# Antibody mutations at a polar helical site on a Photobacterium transcription regulator

A surface rich in glutamates, amides and basic side chains poses a chemical problem: a binder must compensate for the water it strips from polar groups while finding enough nonpolar surface to pack against. Here an antibody Fv was modelled against such a site, a mostly helical face of a putative transcription regulator from Photobacterium. All complexes were computed models, and every binding outcome was predicted from them rather than measured.

Target sequence: MVDMTSRYLFDLMQRYRAKMKTAVGAKALNLNAMHIQCIRYINEVGNCTANLIVQGLDRDKSQISLVIRDMAKRGWIELLPNPEDKRSKLIKLTDEGTELLEKVIQEEAVVAQKMKEGLSHEDIETFDRIVLTMQKNLMK

Starting Fv: VH: QITLKESGPTLVKPTQTLTLTCTVSGFSRPNGFVNWIRQPPGKALEWLGVIGLMGRTYYNAAFMSRLTITKDNSKNQVVLTMNNMDPVDTATYYCARVNLLLAHFGLQYWGQGTLVTVSS VL: DIQMTQSPSSLSASVGDRVTITCKASQDIYRNLAWYQQKPGKAPKLLIYDARTLQTGVPDRFSGSGYGTDFTFTISSLQPEDIATYFCQQVNINSSTFGQGTKLEIK

Residues were numbered sequentially along each chain, with antibody residues marked heavy or light. Each design was built on the current lead, initially the starting Fv, and compared with it.

(1) Heavy A103Y+H104S gave a predicted gain and became the current lead. In CDR-H3, heavy A103 had only grazed target R40, whereas the longer tyrosine packed against it and formed a hydrogen bond. Heavy position 104 made no steady contact before or after, and a backbone hydrogen bond between heavy G26 and target G46 was lost. The tyrosine offered a plausible explanation, although this design did not separate the two mutations.

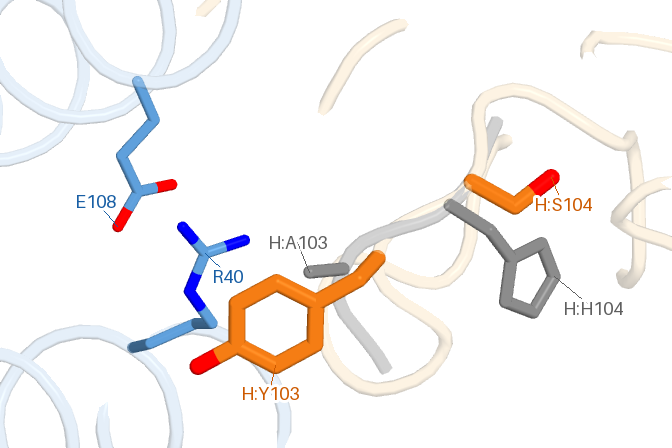
Heavy A103Y+H104S near target R40 and E108, with old side chains gray, new ones orange and target residues blue. In every panel, a dashed line is a polar contact in that particular model; the text counts only contacts that most of the models share.

(2) Heavy R29N+G52F improved the modelled interface, and both mutations were carried forward. In CDR-H1, heavy R29 had formed a salt bridge with target D95 and a hydrogen bond with target T98. Asparagine instead lay against target N43 and hydrogen-bonded to it, including backbone to backbone; amides suit each other because each can donate and accept. In CDR-H2, phenylalanine packed against target E102, which glycine had scarcely reached. Heavy S28 also gained packing with target N43, and heavy L53 with target T98.

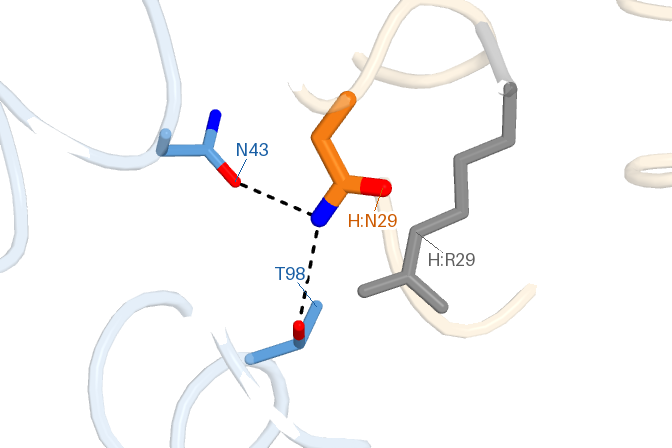
Heavy R29N near target N43 and T98, with the old binder laid onto the new pose.

(3) Heavy F33Y+M54R scored below the current lead. Tyrosine preserved the ring's contact with target I105 and added a hydrogen bond to target E102. Arginine retained methionine's contacts with target E99 and E102 but lost target T98. It formed no salt bridge with either glutamate, so its charge may have been poorly compensated.

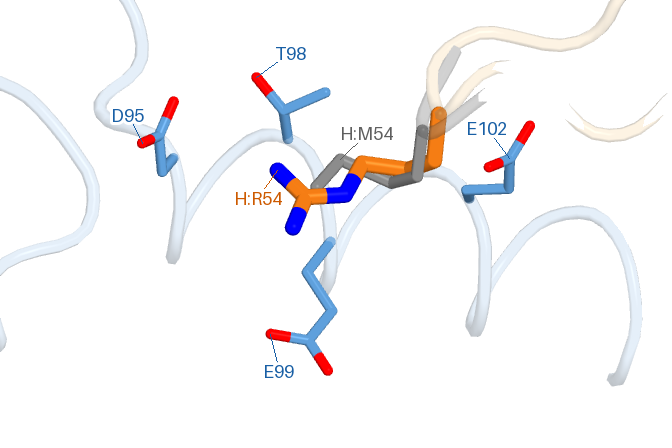
Heavy M54R beside target D95, T98, E99 and E102.

(4) Heavy R97H+Y103W produced a large predicted loss. The salt bridge from heavy R97 in CDR-H3 to target E44 disappeared, and histidine found no steady partner. Tryptophan stayed against target R40 and also reached target E108. At target N43, heavy S28 gained a backbone hydrogen bond while heavy N29 lost its packing. Leaving a covered carboxylate without its countercharge was a likely cost, though the bulkier ring could also have contributed.

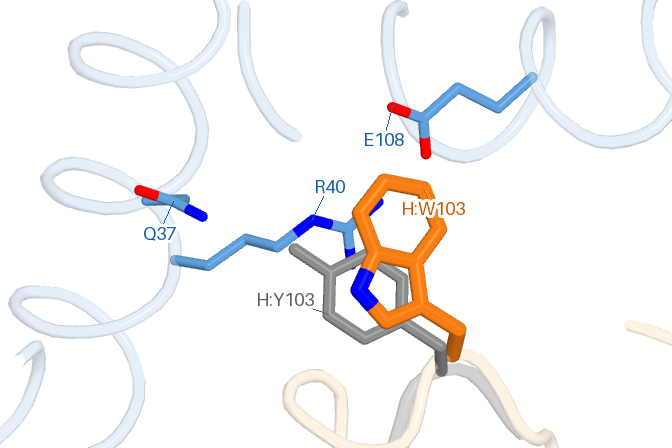
Heavy Y103W with target Q37, R40 and E108.

(5) Heavy G32S+M54I scored about level with the current lead and was not retained. Serine added a hydrogen bond to target N43 where glycine had made no lasting contact. Isoleucine reproduced methionine's packing against target T98, E99 and E102 and the backbone hydrogen bond to the last. The added bond may merely have replaced one to water.

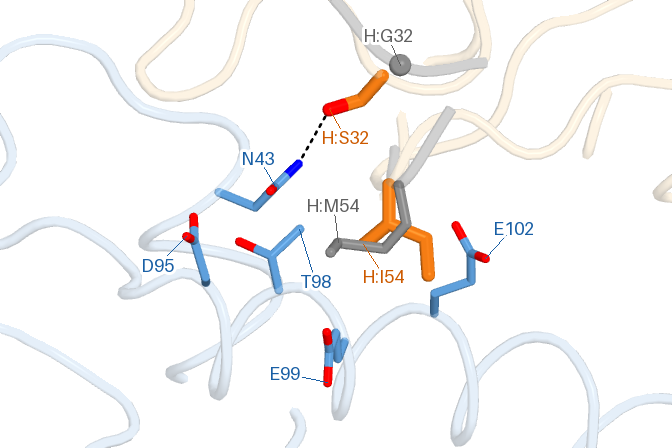
Heavy G32S+M54I with target N43, D95, T98, E99 and E102.

(6) Heavy S28F+M54K was computed to be unfavorable. Serine had hydrogen-bonded to the backbone of target I42 and rested against target N43. Phenylalanine instead contacted target G46, N47, L80 and K92, and heavy N29 lost its backbone bond to target N43. Lysine kept methionine's contacts. Broader packing apparently did not offset the lost CDR-H1 hydrogen bonds, the added charge, or both.

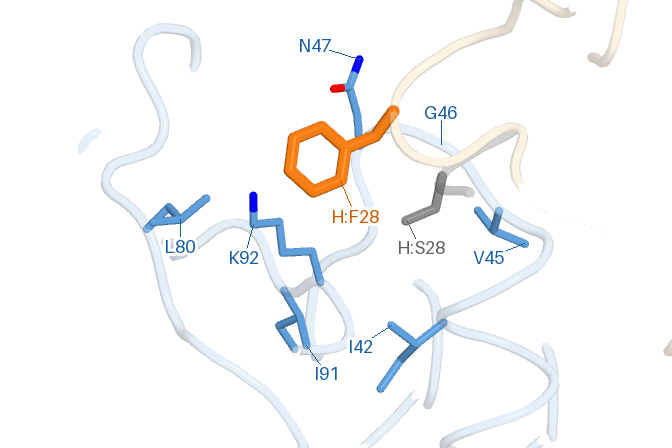
Heavy S28F among target I42, G46, N47, L80 and K92.

(7) Heavy N29R+Y103A, which restored two starting residues, was expected to reduce affinity. Arginine only brushed target N43, giving up asparagine's hydrogen bonds and packing, while alanine no longer engaged target R40. This supported the joint value of heavy N29 and Y103 without apportioning it.

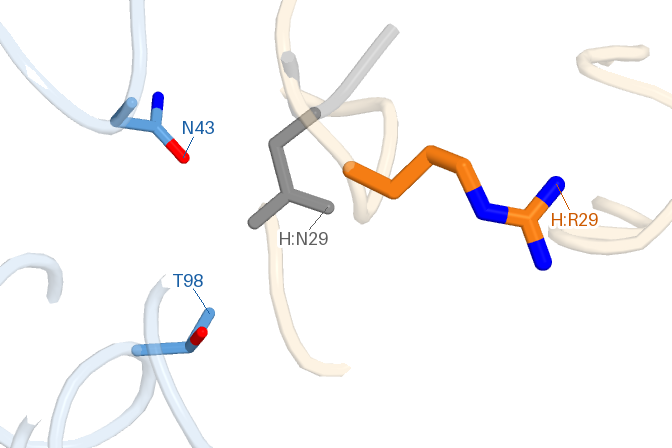
Heavy N29R beside target N43 and T98.

(8) With heavy L53N+R97N, the modelled interface deteriorated sharply. Heavy L53 had sat among target N43, T98, L101 and E102, and heavy R97 had paired with target E44. The new complex could not be placed reliably, so its contacts were unknown. Removing a nonpolar anchor and a charge pair together was a plausible cause.

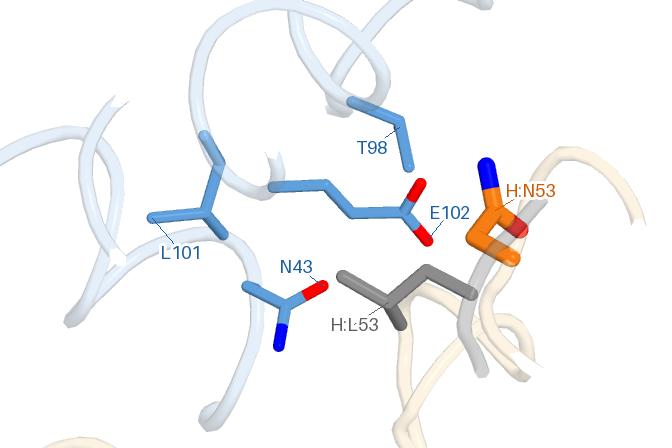
Heavy L53N with target N43, T98, L101 and E102.

(9) Heavy N99F + light R52Q left predicted binding essentially unchanged, and the current lead was kept. Phenylalanine packed against target E44, which asparagine had only skimmed, while glutamine gave up the CDR-L2 salt bridge to target E125. Either both changes mattered little or their effects cancelled.

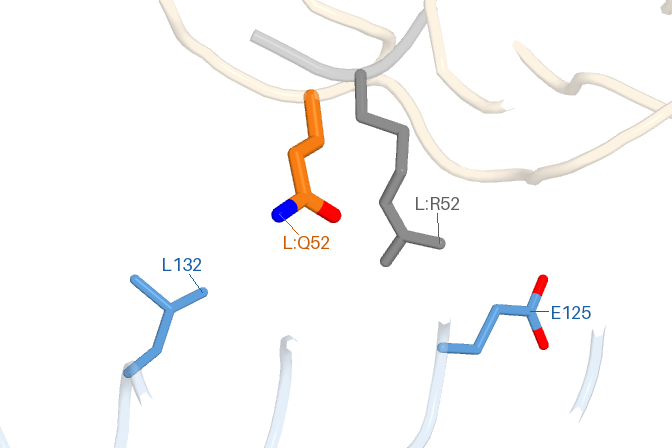
Light R52Q near target E125 and L132.

(10) Heavy G26A+F105N scored far below the current lead. Alanine lost glycine's marginal contacts with target E44 and G46, and asparagine lost the ring's packing against target I105. Heavy F27 traded its contact with target E44 for a backbone hydrogen bond to target N47, and light I93 parted from target Q106. Reduced nonpolar coverage and a shifted CDR-H1 could each have contributed.

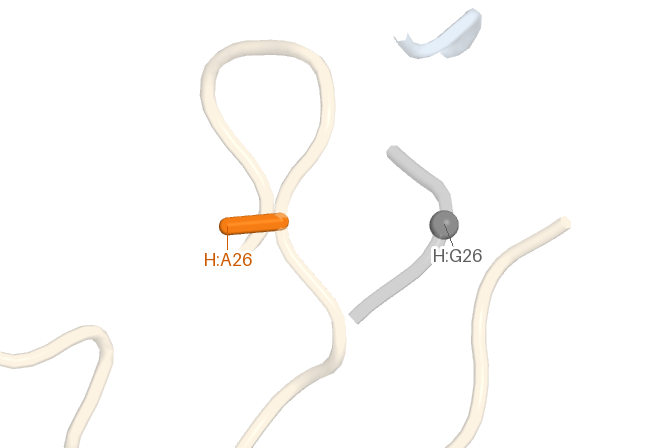
Heavy G26A, with the old binder laid onto the new pose and no target residue close enough to draw.

(11) Heavy L100I+L101D was computed to be strongly unfavorable. Isoleucine still contacted target E44 and I105 and gained target L101, but lost packing against target R40 and the backbone hydrogen bond to target E44. Heavy L101 had rested against target Y41 and E44, which aspartate hardly reached. A carboxylate near that glutamate was probably repelled, and isoleucine's branching may have disturbed the loop backbone.

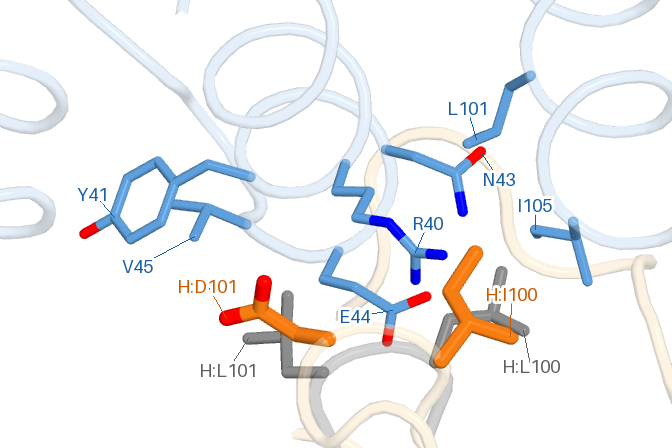
Heavy L100I+L101D with target R40, Y41, E44, L101 and I105.

(12) A large predicted loss followed heavy M54T+L101H. Threonine lost methionine's contact with target T98 but added a hydrogen bond to target E102, and histidine packed against target Y41 and E44 as leucine had. Both side chains became more polar, but the contacts did not explain the size of the loss.

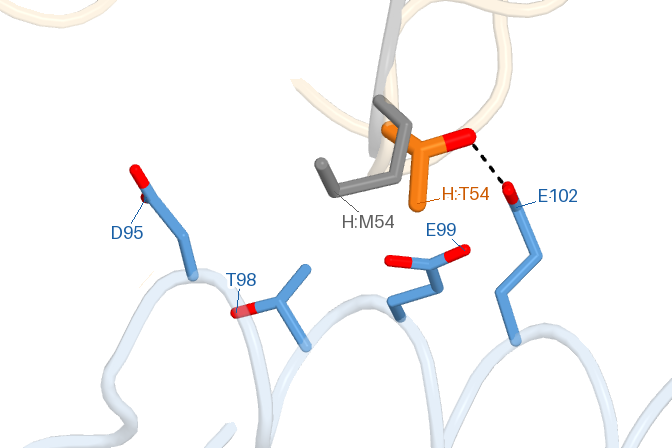
Heavy M54T beside target D95, T98, E99 and E102.

(13) Heavy L53Q+L100K was expected to reduce affinity greatly. No dependable binding arrangement emerged, so new contacts could not be assigned. Heavy L53 had covered target L101 and its neighbors, while heavy L100 had packed against target R40, E44 and I105. Polar or charged replacements were presumably costly to bury there.

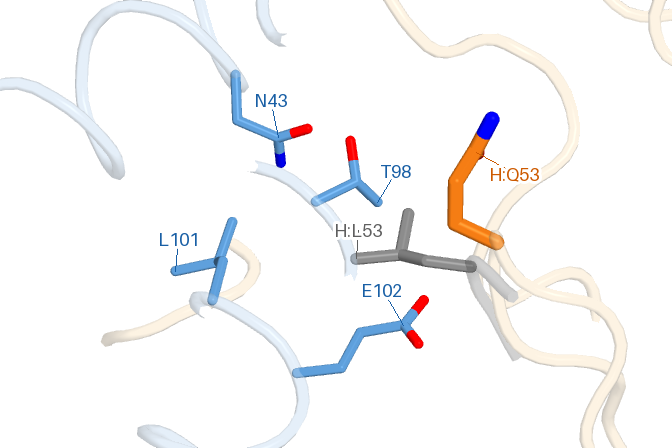
Heavy L53Q with target N43, T98, L101 and E102.

(14) Heavy L100S + light R31N made the modelled interface deteriorate markedly. Serine kept the backbone hydrogen bonds and added bonds to target N43 and E44, but lost leucine's packing against target R40 and I105. In CDR-L1, the salt bridge to target D128 gave way to a glancing contact with target K116. Heavy Y103 gained packing with target E108, while heavy N29 lost packing with target N43. The extra hydrogen bonds apparently could not make up for the lost packing and charge pair.

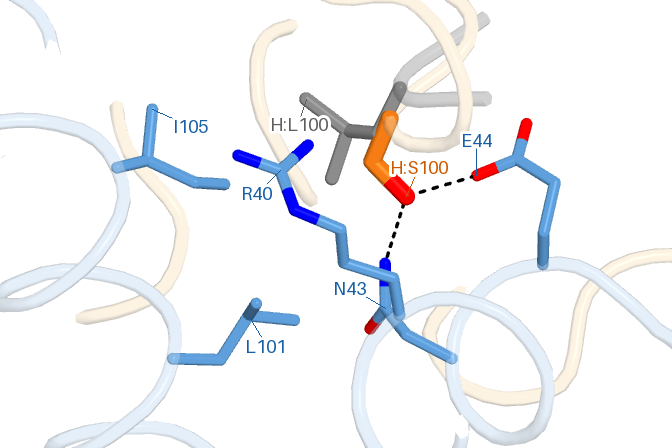
Heavy L100S among target R40, N43, E44, L101 and I105.

(15) Heavy N29R+F52L scored far below the current lead, and the antibody adopted a different pose. Arginine abandoned the hydrogen bonds to target N43 and only grazed target E102. Leucine packed against target Q106, whereas phenylalanine had covered target E102. Heavy N29 and F52 may therefore have jointly helped to orient the antibody.

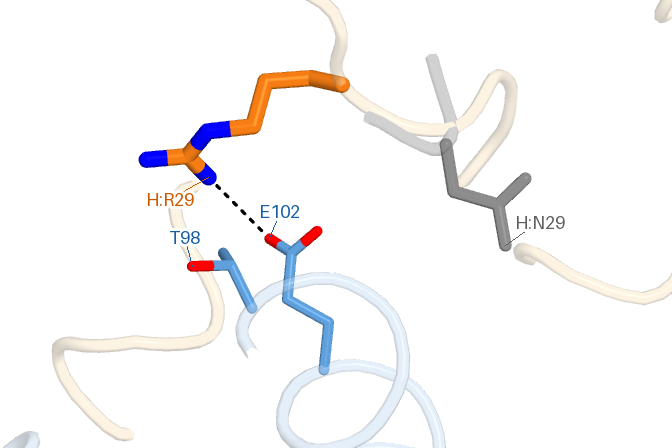
Heavy N29R near target T98 and E102, with the old binder laid onto the new pose.

Design 2 was the best overall, carrying heavy R29N+G52F+A103Y+H104S. It showed a large predicted gain over the starting Fv, with moderate confidence in its modelled interface.

Final Fv: VH: QITLKESGPTLVKPTQTLTLTCTVSGFSNPNGFVNWIRQPPGKALEWLGVIFLMGRTYYNAAFMSRLTITKDNSKNQVVLTMNNMDPVDTATYYCARVNLLLYSFGLQYWGQGTLVTVSS VL: DIQMTQSPSSLSASVGDRVTITCKASQDIYRNLAWYQQKPGKAPKLLIYDARTLQTGVPDRFSGSGYGTDFTFTISSLQPEDIATYFCQQVNINSSTFGQGTKLEIK

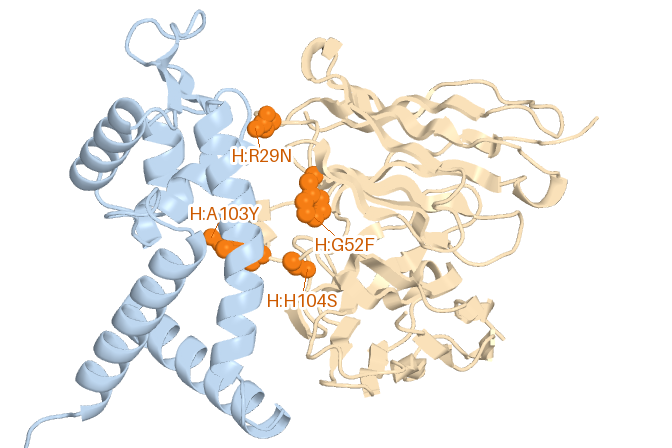
The final complex, with the target pale blue, the binder pale orange and side chains that differ from the start as orange spheres.

Because mutations came in pairs, preferences at single positions remained inferences. The predictions favored a CDR-H3 that enclosed target R40, Y41, E44 and I105, with arginine at heavy 97, leucines at heavy 100 and 101, and aromatic rings at heavy 103 and 105. They also favored small hydrogen-bonding residues, heavy S28 and N29, against target I42 and N43, and nonpolar heavy F52, L53 and M54 along the target helix from T98 to E102, with isoleucine apparently tolerated at heavy 54. Light R31 and R52 supplied salt bridges, of which the latter appeared replaceable in the one pairing tried. The predictions disfavored designs that removed the countercharge to target E44, put bulky residues at heavy 28 or 29, or exchanged nonpolar packing side chains for polar or charged ones, even when new hydrogen bonds formed.